The target is pyrroloquinoline quinone biosynthesis protein PqqD from Methylacidiphilum caldifontis.

Target sequence: MDVEMVNRVEIPDWICYERIDNEIIMVDPTTWQYYKLDNYGAVLWEKLVALKGDVKALKNWVFEHFEADPQQMGKDIDLFIQRLVENGILVKPEVEKNPSFQG

Starting nanobody, numbered sequentially along the chain: EVQLLESGGGLVQAGDSLRLSCAASGRTDDIALFGWFRQAPGKEREFVAAINVPKEKTYYADSVKGRFTISRDNAKNTVYLQMNSLKPEDTAIYYCAALVISYDLKIGPMVVKIYWGQGTQVTVSS

This is the structural model for those sequences.
Amino acid sequence: MDVEMVNRVEIPDWICYERIDNEIIMVDPTTWQYYKLDNYGAVLWEKLVALKGDVKALKNWVFEHFEADPQQMGKDIDLFIQRLVENGILVKPEVEKNPSFQG
Amino acid sequence: EVQLLESGGGLVQAGDSLRLSCAASGRTDDIALFGWFRQAPGKEREFVAAINVPKEKTYYADSVKGRFTISRDNAKNTVYLQMNSLKPEDTAIYYCAALVISYDLKIGPMVVKIYWGQGTQVTVSS
């Protein structure tokens, strides 16, 4: 599996999300498709939002606050980011914006 | 369970205004999002407008932005769609929808359910 590493992402203004207990429901308000983040994913999401999309800072924070193999944790975060980008929840900066010039 | 009842549709001429209403009843406490969708004959249902209940942020399809306004009366559990400067291409059945996110401590998992009204016809003649 080829996991793309990125240092920053953009969090679109249109994302509607709510935390309920230890999970997050994220809804595209225009399609009403939804995604659920489990406990770990919810923590990652909220911290990524607080860090304004700085993935490198997110990895450093996770490394400092969780007891796990740093290499595996970094890979898990890269997969988390990649899946959210693939679902249109996160946007990669600059490189992925060229195809349309409208958005 | 949530029940939605639309009203306010009708036949109007291009340039006219209409106001649609959607009254929600039942277990309305967990509604996270209200919205309006529409379906013209032979076409798929398309998004029109939505309002996030906790934050009251609004969202609009590009085709209606600036002409339609979604709003909500929390005391009445009613959502409205003010439709100004109507065009023949706005002709459709308009559906109210509510997205409910609930967490049942006995069951545990989060449940997302979307409730739909029966629809109200809007016809805009040229």

All structures and binding effects below are a model's predictions, plausible estimates that have not been measured.

The first variant, M110A in the binder's CDR3, leaves computed binding about level. M110 lies against target I20, E23 and I25, whereas alanine reaches only I25, and binder L33 picks up target V27. The long side chain appears dispensable, and the starting design remains the incumbent.

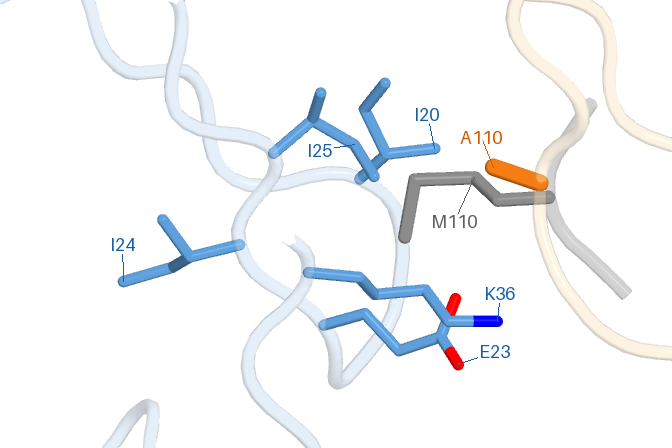
M110A near target I20, E23, I25 and K36, with the old side chain gray, the new one orange and the target blue. Each close-up shows one of several predicted models, with close polar atoms joined by dashes; the text follows the consensus of the predictions, so the two can differ.

With L33F, L99D and V112I together, computed binding goes down. In the incumbent, binder L33 contacts target P29 and W32, L99 contacts V27 and W32, and V112 contacts I25 and Y34. The variant cannot be placed reliably. Burying an aspartate among nonpolar residues is a plausible cost, but no replacement is isolated.

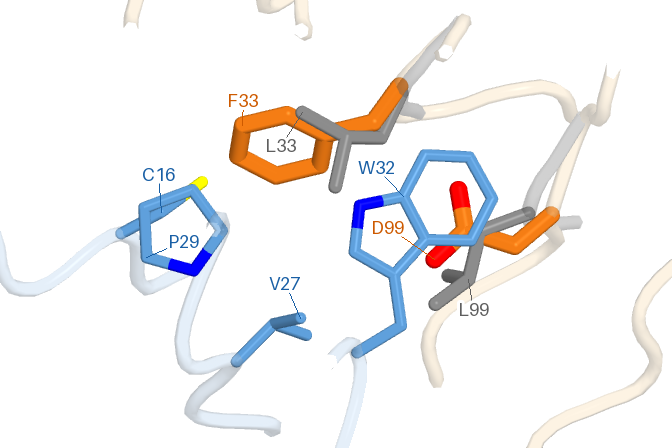
L33F and L99D, overlaid on the earlier pose, near target V27, P29 and W32.

Computed binding also goes down for K57R, A98S and I114P. Binder K57 originally hydrogen-bonds to the backbone of target D13, while I114 rests on target W32 and A98 grazes it. The new pose is uncertain, so distortion of CDR3 by proline is only a possible explanation.

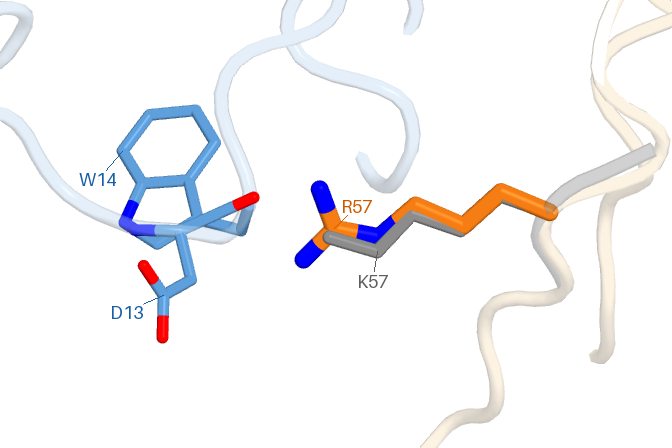
K57R, overlaid on the earlier pose, near target D13 and W14.

Y103Q makes no appreciable difference to computed binding. The binder's tyrosine lies against target I20, while glutamine only brushes I20 and D21, suggesting that the ring contributes little.

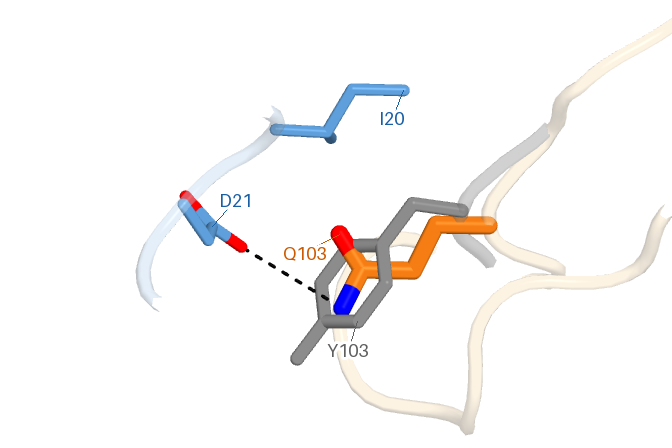
Y103Q near target I20 and D21.

The combination of N52G, Y59F and M110K holds computed binding roughly steady, although its pose is unreliable. The original side chains contact target C16 (N52), W14 and P29 (Y59), and I20, E23 and I25 (M110). With the new contacts unknown, this is weak evidence of tolerance, and the starting design stays.

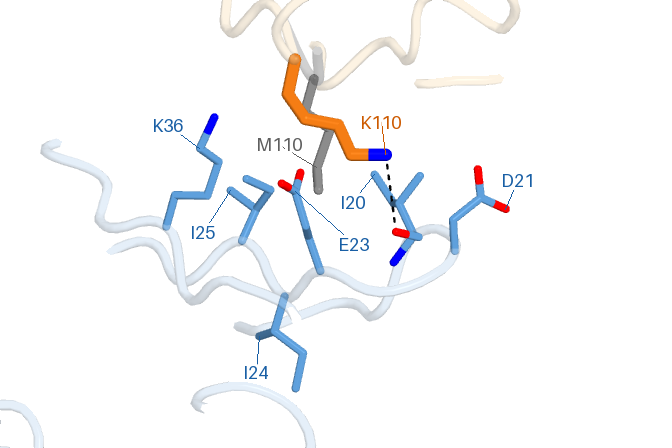
M110K near target I20, E23, I25 and K36.

With A32F in CDR1, computed binding goes up, and the variant becomes the incumbent. Alanine makes no consistent contact, whereas phenylalanine spreads across target C16, Y17, E18 and V27, and neighboring binder L33 also reaches V27. The ring probably helps by covering a previously underused stretch of the target's strands.

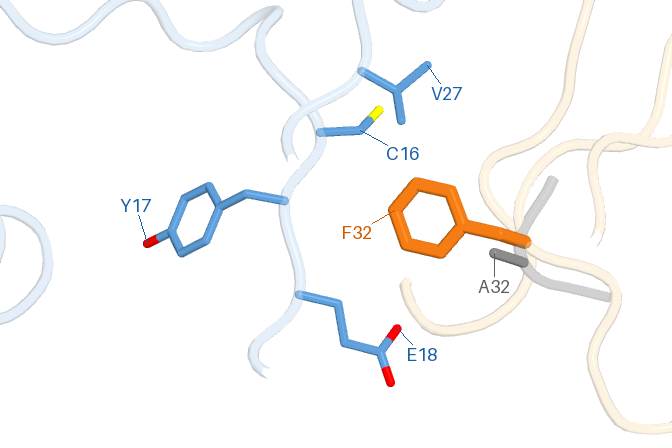
A32F near target C16, Y17, E18 and V27.

K57R alone, in CDR2, leaves computed binding essentially unchanged, and the A32F design stays. Arginine keeps both the lysine's positive charge and its hydrogen bond to the backbone of target D13, so the two appear interchangeable.

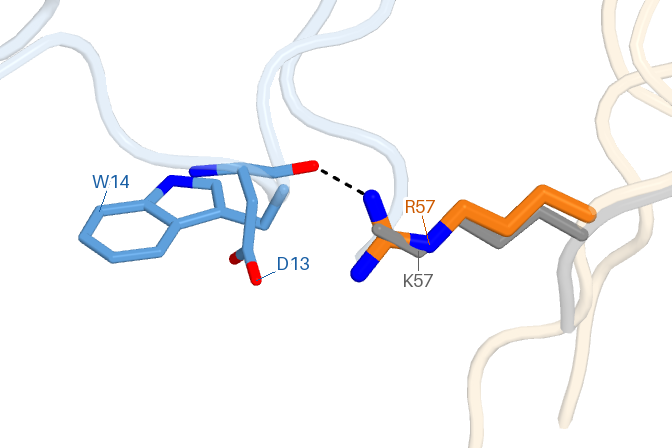
K57R near target D13 and W14.

Computed binding is likewise flat for I107V. Neither side chain at this CDR3 position touches the target consistently, so trimming it has little to affect.

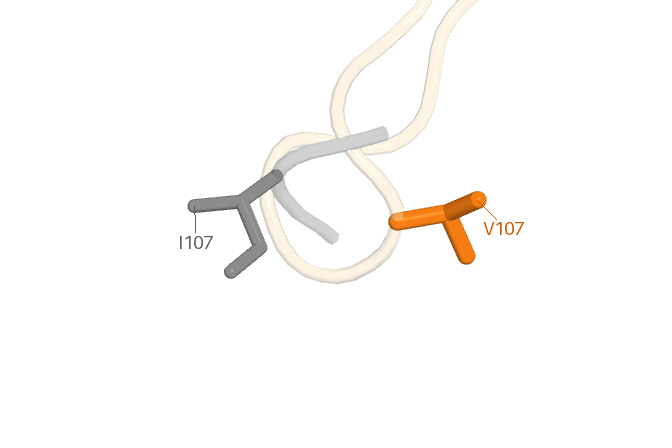
I107V, with the old binder overlaid on the new pose and no target residue close enough to draw.

M110F brings no clear change in computed binding. In this incumbent, methionine contacts target I20, E23, I25 and K36, and phenylalanine keeps all but E23. The site seems to accommodate a ring without rewarding it.

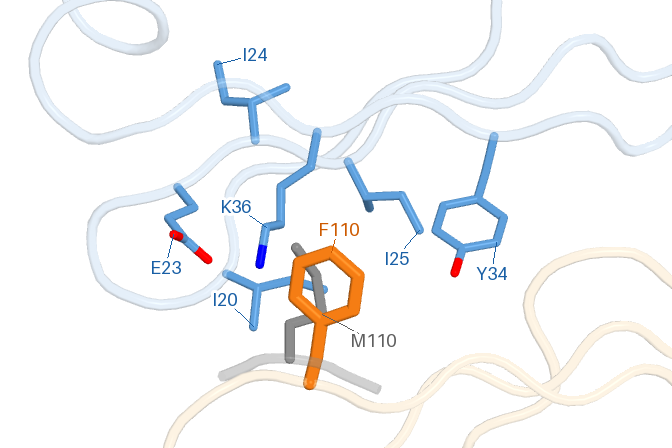
M110F near target I20, E23, I25 and K36.

Combining N52G, Y103S and I114V sends computed binding down. Glycine gives up the contact with target C16, and serine leaves I20 and only grazes D21. Valine stays on target W32, but binder L33 loses P29. The losses may add up, since earlier variants carrying N52G or a different replacement of Y103 stay about level.

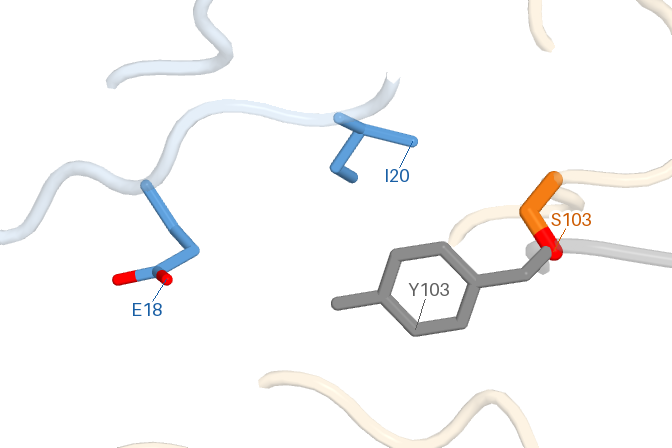
Y103S near target E18 and I20.

For I101T, computed binding stays about where it was. Threonine, branched like isoleucine, retains the contacts with target I20 and I25, which may explain the tolerance. Elsewhere, binder F32 gains target I25 and L33 loses P29.

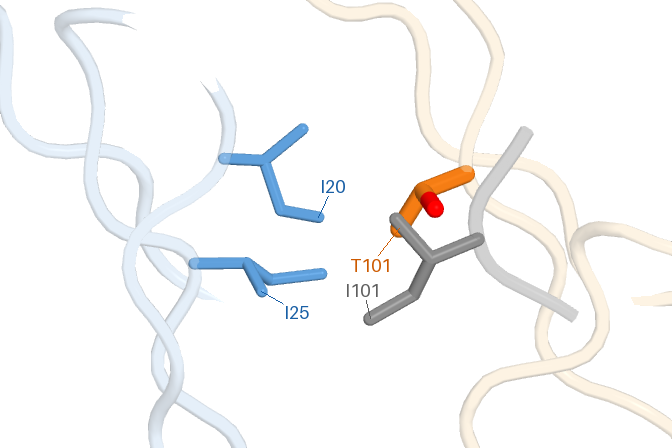
I101T near target I20 and I25.

Computed binding goes down when F32A, P54S and M110A are combined. Binder position 32 loses its contacts with target C16, Y17, E18 and V27. S54 hydrogen-bonds to target E18, which proline only skims. A110 keeps I20 and I25, and its backbone hydrogen-bonds to E23 and K36. Removing the ring is the likeliest cause, given the earlier effect of A32F alone, and the new bonds apparently do not compensate.

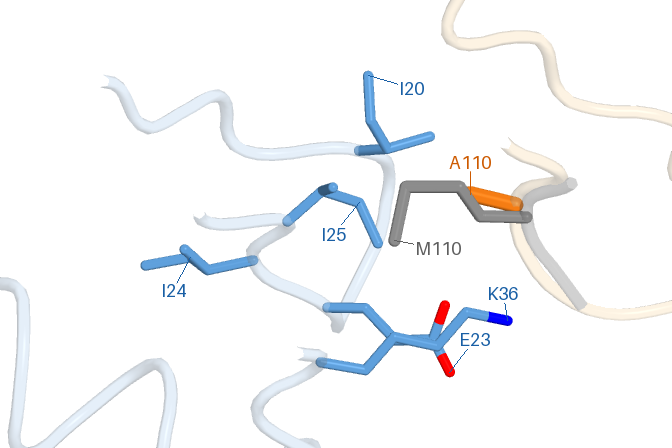
M110A near target I20, E23, I25 and K36.

I101Y has little effect on computed binding. Tyrosine keeps the isoleucine's contact with target I20 but loses I25. Together with I101T, this suggests a position that is permissive about size and polarity.

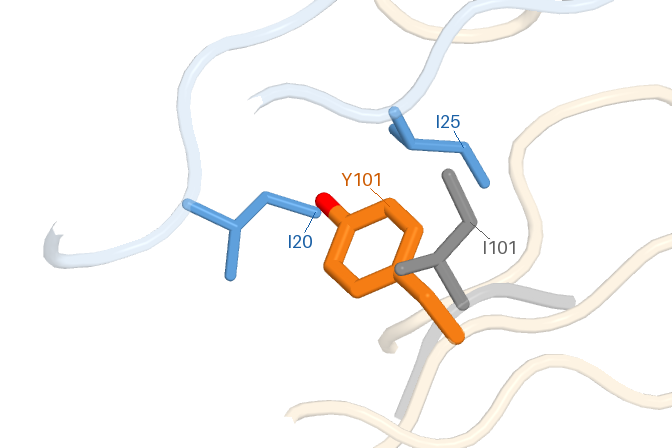
I101Y near target I20 and I25.

Y59K in CDR2 takes computed binding down. The tyrosine lies against target W14, C16 and P29. Lysine retains W14 and P29 but exchanges C16 for T30, and binder L33 loses V27. A flexible, charged chain probably suits this largely nonpolar patch less well than a flat ring.

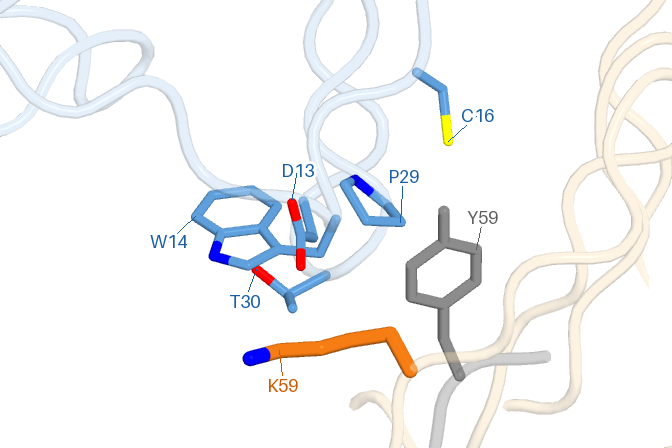
Y59K near target W14, C16, P29 and T30.

Computed binding is about the same with F34G in CDR1, so the A32F design remains the incumbent. Both phenylalanine and glycine make only marginal contact with target W32, and binder L33 loses P29. This ring appears to add little to the interface.

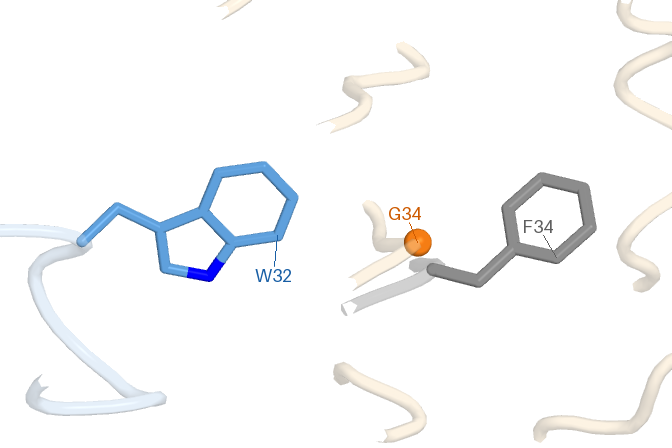
F34G near target W32.

With F34N, P109S and M110A, computed binding goes up by a large margin, and the variant becomes the incumbent. Binder N34, like the phenylalanine, is only marginally in touch with target W32. P109 merely grazes target K36, whereas S109 hydrogen-bonds to both E23 and K36. A110 keeps the methionine's contacts with I20 and I25 and adds backbone hydrogen bonds to E23 and K36. Binder K57 loses its bond to target D13.

Serine offers a hydroxyl and a backbone NH that proline lacks, and it may work with A110 to fasten CDR3 to these charged residues. However, M110A alone is neutral in the starting design, its backbone bonds also appear in a variant whose computed binding goes down, and neither P109S nor F34N is tested separately. The gain can be assigned only to the combination.

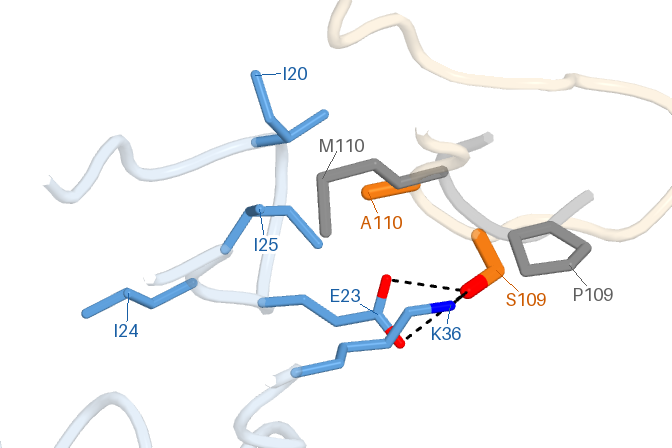
M110A and P109S near target I20, E23, I25 and K36.

The best design overall carries A32F, F34N, P109S and M110A. Its computed binding is far above that of the starting nanobody, and its interface is predicted with moderate confidence.

Final sequence: EVQLLESGGGLVQAGDSLRLSCAASGRTDDIFLNGWFRQAPGKEREFVAAINVPKEKTYYADSVKGRFTISRDNAKNTVYLQMNSLKPEDTAIYYCAALVISYDLKIGSAVVKIYWGQGTQVTVSS

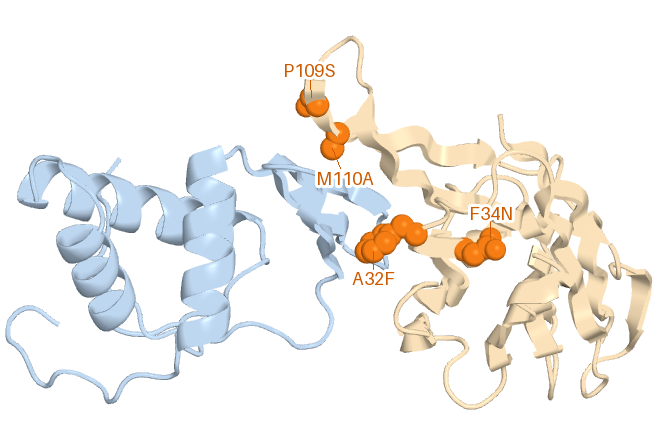
The final complex, with the target pale blue, the binder pale orange and side chains that differ from the start as orange spheres.

For this target, the predictions favor broad nonpolar coverage of the strands, with hydrogen bonds to E23 and K36 alongside. The clearest single preferences are an aromatic ring at binder position 32, over target C16, Y17, E18 and V27, and tyrosine rather than lysine at position 59, against target W14, C16 and P29. Binder L33, F37, A50, A97, L99 and I114 surround target W32, while F47 covers P29 and T30 and V112 covers I25 and Y34. These side chains seem best kept nonpolar, although none is tested alone. In CDR3, the favored arrangement is serine at 109 and a small residue at 110 with its backbone facing target E23 and K36, seen together with F34N.

Binder positions 34, 57, 101, 103 and 107 tolerate the single replacements tried, and a ring at 101 or 110 brings no predicted benefit. The predictions argue against removing the ring at 32, placing lysine at 59, or shrinking 52, 103 and 114 together. More tentatively, they discourage a charge at 99 or a proline at 114, beside target W32.